# Nanobody substitutions against a putative lysozyme

A polar asparagine stands out on one helix of this target, a putative lysozyme, amid a run of leucine, alanine and valine residues. Arginines lie around this oily patch, and a strand runs beside it.

Target sequence: MMNERNGRHISLIDHVHQSIRNILFTRIGTRVEREEYGSLLPELLDMPLNDITLLRCNAAVVLAIARWEPRYQIEHAQTQVVPQNGSLAVQIQLSGSLNGNLQNYIIEA

Starting nanobody: QVQLVESGGGLVQAGGSLRLSCAASGSISSLAFMGWYRQAPGKQRELVAAILDDGDTDYADSVKGRFTLSRDNAKNTVYLQMNSLKPEDTAVYYCNVVELRLYWGQGTQVTVSS

All structures and outcomes here were computed, with changes in binding judged by how a predictive model rated each variant's interface. Each variant carried one substitution and was compared with the template, the best design up to that point. Residues are numbered sequentially along each chain, not by an antibody scheme.

## A to L at position 32

This substitution enlarged a small CDR1 side chain. The starting nanobody had no reliable placement on the target, so A32 had no known partners. The variant scored below the template. It was equally hard to place, leaving no contacts to explain the decline.

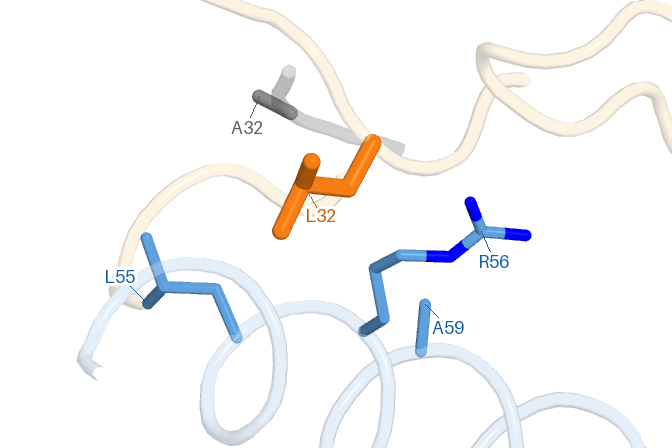
A to L at position 32 near target L55, R56 and A59, with the old side chain gray, the new one orange and target residues blue. Dashes in these pictures mark polar contacts in a single prediction; the text counts only contacts that most of the models share.

## V to R at position 98

A long, positive side chain replaced V98 in CDR3, whose contacts were likewise unknown. The result scored below the template. The pose remained uncertain, although an added positive charge might suit an arginine-rich site poorly.

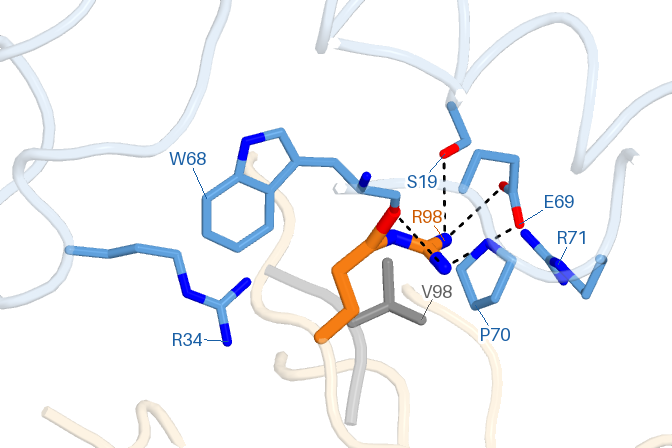
V to R at position 98, with the old binder laid onto the new pose, beside target R34, W68, E69, P70 and R71.

## E to Q at position 99

Next, an amide of similar size replaced the acid E99 in CDR3, which also had no assignable partners. This variant scored above the template and took its place.

A credible pose emerged, with Q99 lying against target L55 and its backbone hydrogen-bonded to target N58. Glutamate could offer the same backbone bond, so the gain probably came from removing a charge that was costly to bury beside a leucine.

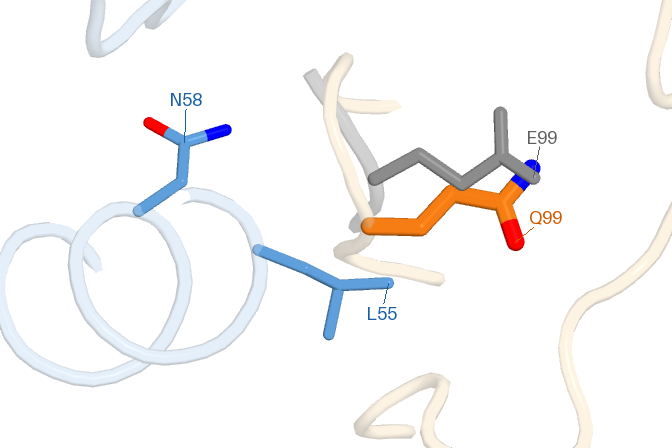
E to Q at position 99, with target L55 and N58.

## L to A at position 100

L100 in CDR3 rested on target L54 and L55 and made a backbone hydrogen bond to target N58. Cut back to alanine, it gave a variant that scored far below the template. The model could no longer place the binder reliably, suggesting that leucine's hydrophobic bulk helped anchor the loop.

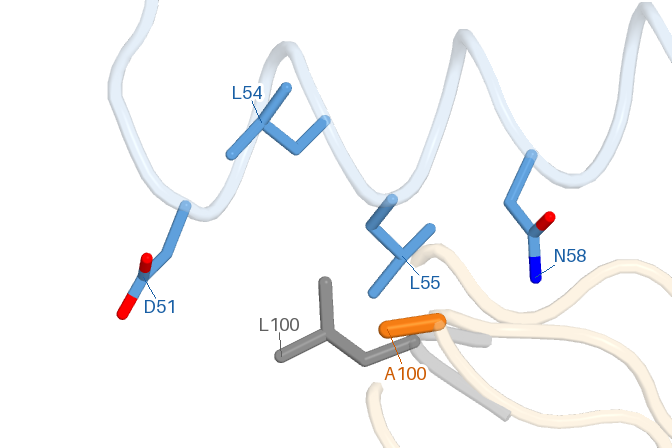
L to A at position 100, with the variant laid onto the earlier pose, near target D51, L54, L55 and N58.

## L to F at position 102

An aromatic ring replaced CDR3 residue L102, which lay against target V62 and H76, between helix and strand. The score fell far below the template's. No dependable pose remained, perhaps because the rigid ring did not fit the space leucine had filled.

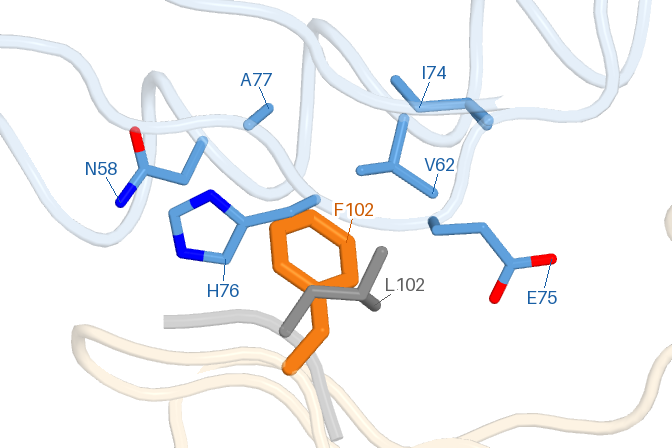
L to F at position 102, with target N58, V62 and I74 to A77.

## F to P at position 33

Proline replaced F33, a CDR1 residue in contact with target A59. The variant scored level with the template, which was retained. P33 still met target A59, while binder L31 lost its contact with target L55. A compact nonpolar residue apparently sufficed here at this stage.

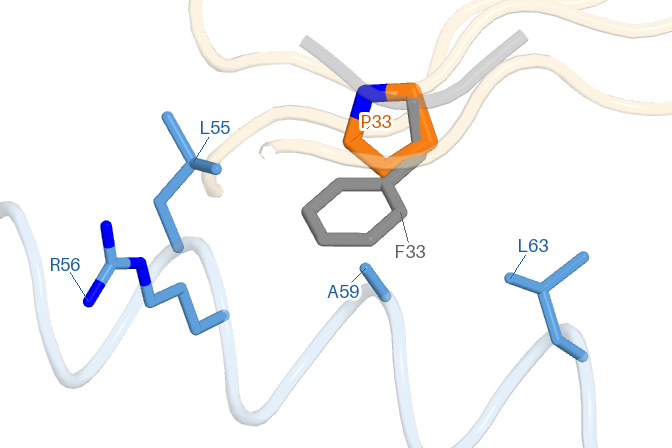
F to P at position 33, with target L55, R56, A59 and L63.

## R to T at position 101

R101 in CDR3 only grazed target N58 and A77. With threonine there, the variant scored above the template and became the new one.

T101 brushed target N58, H76, A77 and Q78, and binder D58 gained contact with target R34. Threonine favors extended backbones and may have steadied the loop beside the target's strand, while dispensing with a flexible, charged side chain that had contributed little.

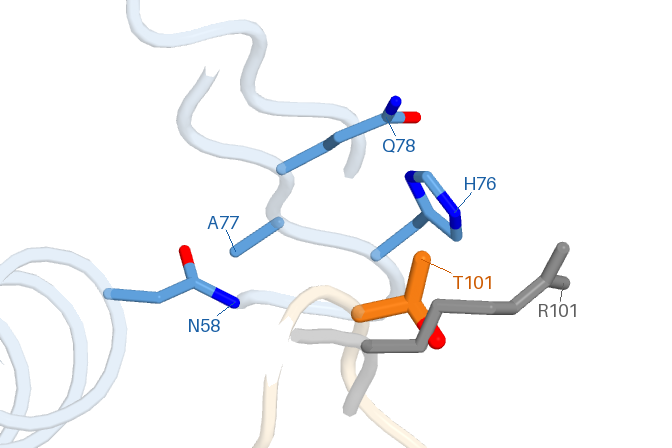
R to T at position 101, with target N58, H76, A77 and Q78.

## I to F at position 51

Phenylalanine replaced I51 in CDR2, a residue with no consistent target contact. This design scored above the template, and the substitution was carried forward. F51 made only glancing contact with target L63, too little to explain the gain. An indirect effect on the shape of CDR2 was possible.

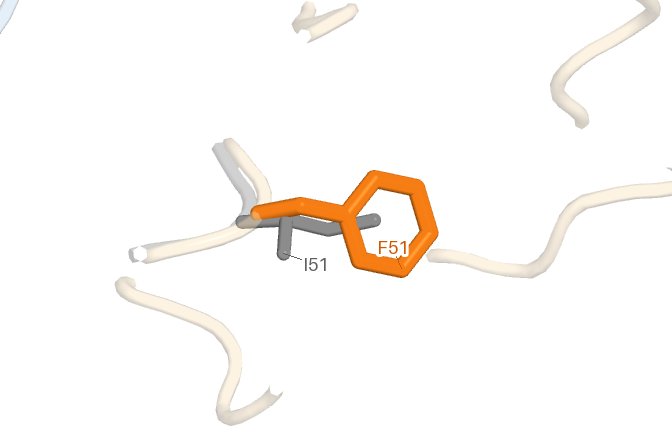
I to F at position 51, with no target residue close enough to be drawn.

## D to E at position 58

This substitution lengthened binder D58, a CDR2 acid then forming a salt bridge with target R67. The two designs scored about the same, so aspartate stayed. E58 kept the bridge and also leaned against that arginine, while binder Q44 reached target R71. The charge pairing seemed to tolerate either length.

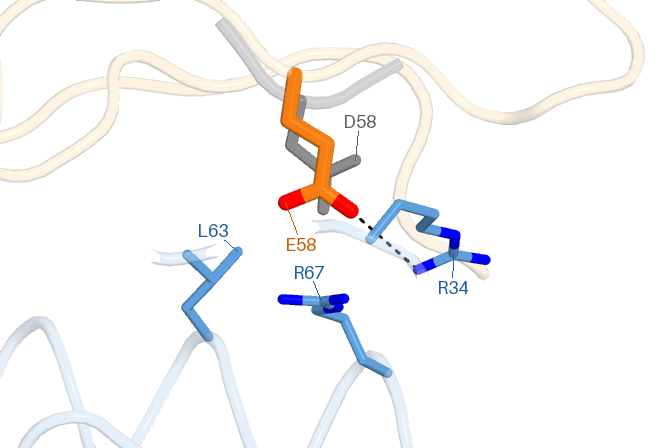
D to E at position 58, with target R34, L63 and R67.

## T to Y at position 57

T57 in CDR2 had only marginal contact with target R34. Tyrosine scored on a par with the template and was not adopted. Its contact with that arginine was just as faint, so the ring apparently found nothing more to cover.

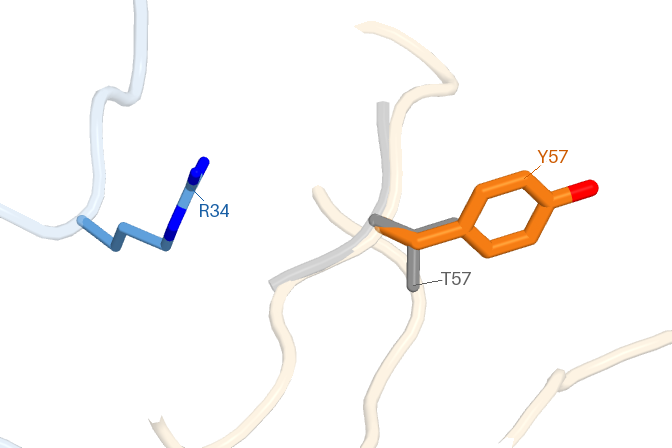
T to Y at position 57, with target R34.

## L to M at position 100

Here unbranched methionine replaced L100, which sat against target L54 and L55 and bonded through its backbone to target N58. The variant scored below the template.

The hydrogen bond survived, but M100 no longer lay snugly on either leucine. Binder L31 lost target I52 and L55, and binder Q99 also lost L55. New contacts from binder D53 to target R56 and binder L102 to target V62 did not compensate. Together with the alanine result, this suggested that both leucine's size and its branched shape mattered.

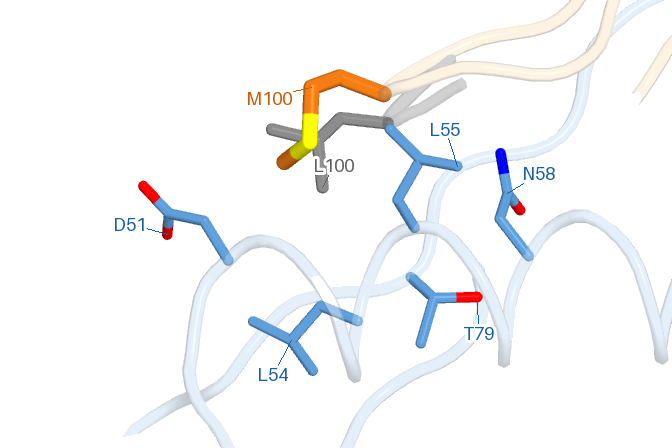
L to M at position 100, with target D51, L54, L55, N58 and T79.

## S to G at position 29

Glycine removed the side chain of CDR1 residue S29, which lightly touched target L55. The score came in below the template's. G29 had no lasting target contact, and binder L31 lost target I52. A more flexible loop may have held that leucine less securely.

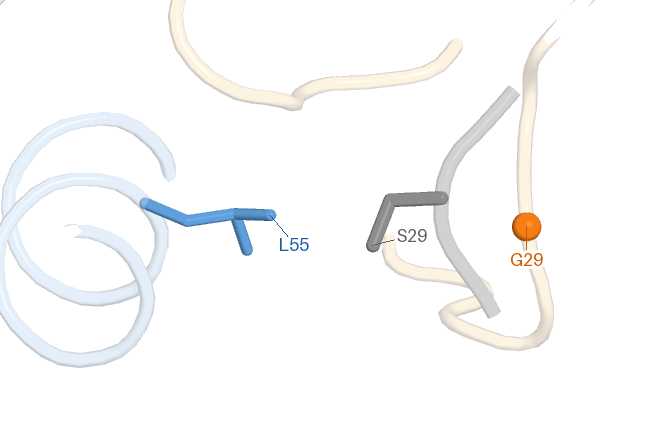
S to G at position 29, with target L55.

## V to S at position 98

Binder V98 now sat against target N58, A59 and V62. Small, polar serine in its place scored far below the template.

S98 hydrogen-bonded to target N58 but gave up valine's close packing. Binder L100 lost its backbone bond to that asparagine and binder D53 left target L40, although binder L102 gained target V62. The new hydrogen bond was probably a poor trade for nonpolar cover, and may have competed with the backbone bond.

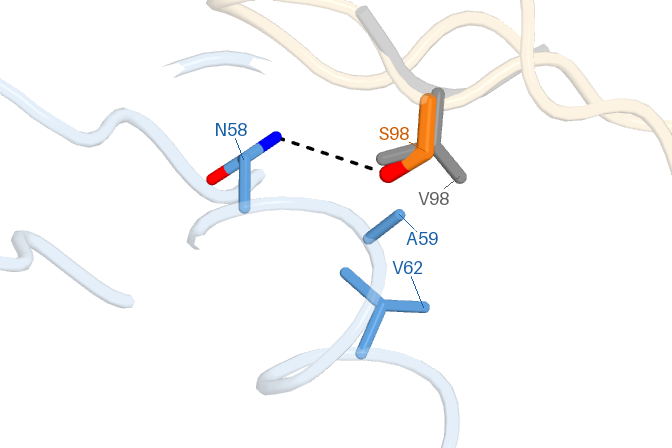
V to S at position 98, with target N58, A59 and V62.

## V to Y at position 98

A large aromatic side chain replaced the same valine, with its contacts to target N58, A59 and V62. This variant scored below the template.

Y98 kept A59 and V62 but not N58, and the pose shifted. Binder F33, Q44 and L47 gained target L63, P70 and R67, respectively, while binder L31 lost target I52 and L55, and F33 also lost L55. The ring was probably too bulky to fit without displacing CDR1.

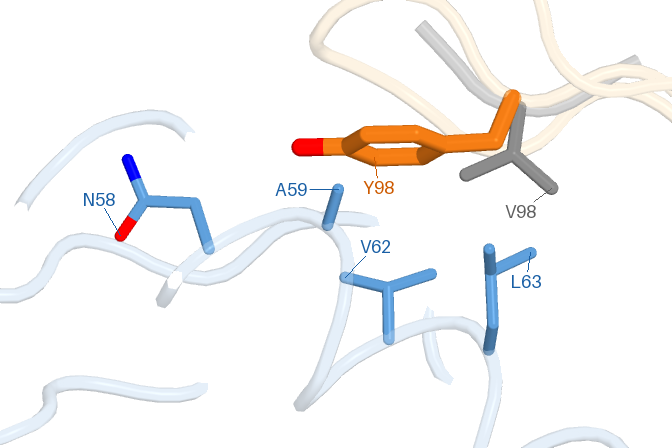
V to Y at position 98, with the old binder laid onto the new pose, beside target N58, A59, V62 and L63.

## V to I at position 98

Isoleucine added one carbon to V98, where it met target N58, A59 and V62. The variant scored above the template and replaced it.

I98 preserved those contacts and extended to target L63. Elsewhere, binder L102 gained target V62 and binder Y37 lost target A66. Set against arginine, serine and tyrosine, the result suggested a nonpolar space with room for only modest growth.

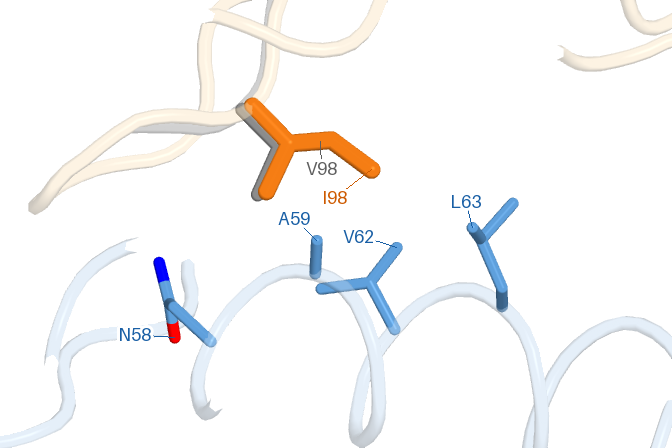
V to I at position 98, with target N58, A59, V62 and L63.

## L to Y at position 102

Binder L102 by now nestled among target V62, I74, H76 and A77. With tyrosine there, the score dropped far below the template's. As with phenylalanine, the binder could not be placed with confidence, which pointed to the shared ring rather than the hydroxyl as the likely obstacle.

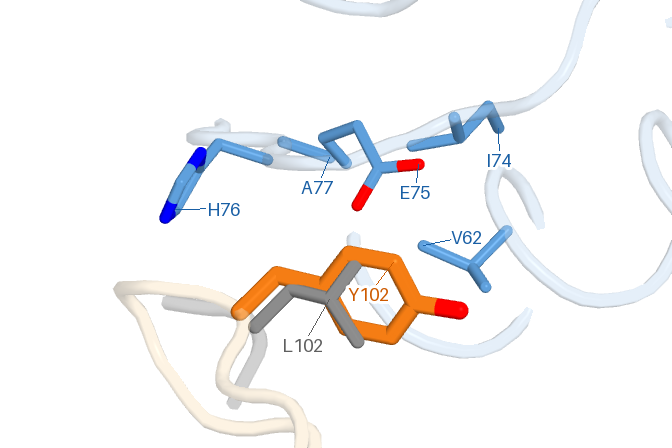
L to Y at position 102, with target V62 and I74 to A77.

## The resulting design

The best design combined I to F at position 51, V to I at position 98, E to Q at position 99 and R to T at position 101. It scored far above the starting nanobody, and its interface was predicted with confidence.

Final nanobody: QVQLVESGGGLVQAGGSLRLSCAASGSISSLAFMGWYRQAPGKQRELVAAFLDDGDTDYADSVKGRFTLSRDNAKNTVYLQMNSLKPEDTAVYYCNVIQLTLYWGQGTQVTVSS

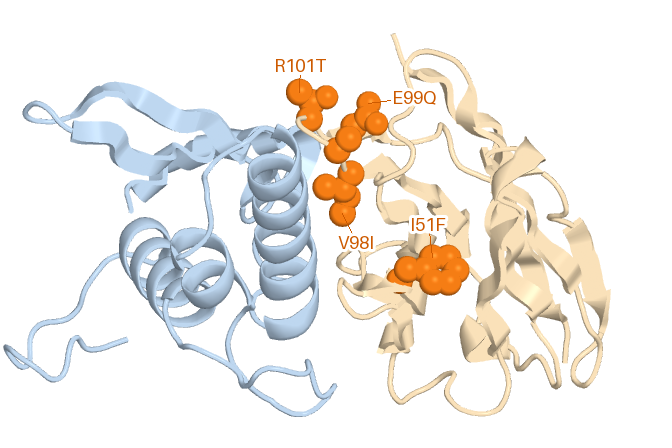
The whole final complex, with the target pale blue, the binder pale orange and side chains that differ from the start as orange spheres.

## What the predictions favored

The modelled interface centered on CDR3. The predictions favored isoleucine at binder position 98 against target N58, A59, V62 and L63, leucine at 100 over target L54 and L55, and leucine at 102 between helix and strand. Neutral glutamine suited position 99 and threonine suited 101. Target N58 was best met by the backbone of positions 99 and 100.

Around this core, binder L31 and F33 covered more of the helix, though position 33 tolerated proline. Phenylalanine was preferred at 51, for unclear reasons. Binder D53 and D58 formed salt bridges with target R56 and R34, respectively, although binder K64 also brought a like charge near R34. In the framework, R45 and W104 hydrogen-bonded to the target's strand, and R45 paired with target E75. Of these polar contacts, only position 58 was varied, and either acid served.

The predictions disfavored aromatic rings at binder positions 98 and 102, serine or arginine at 98, charged residues at 99 and 101, alanine or methionine at 100, and glycine at 29. Above all, they favored closely fitting, branched aliphatic side chains on either side of a backbone that could bond to target N58.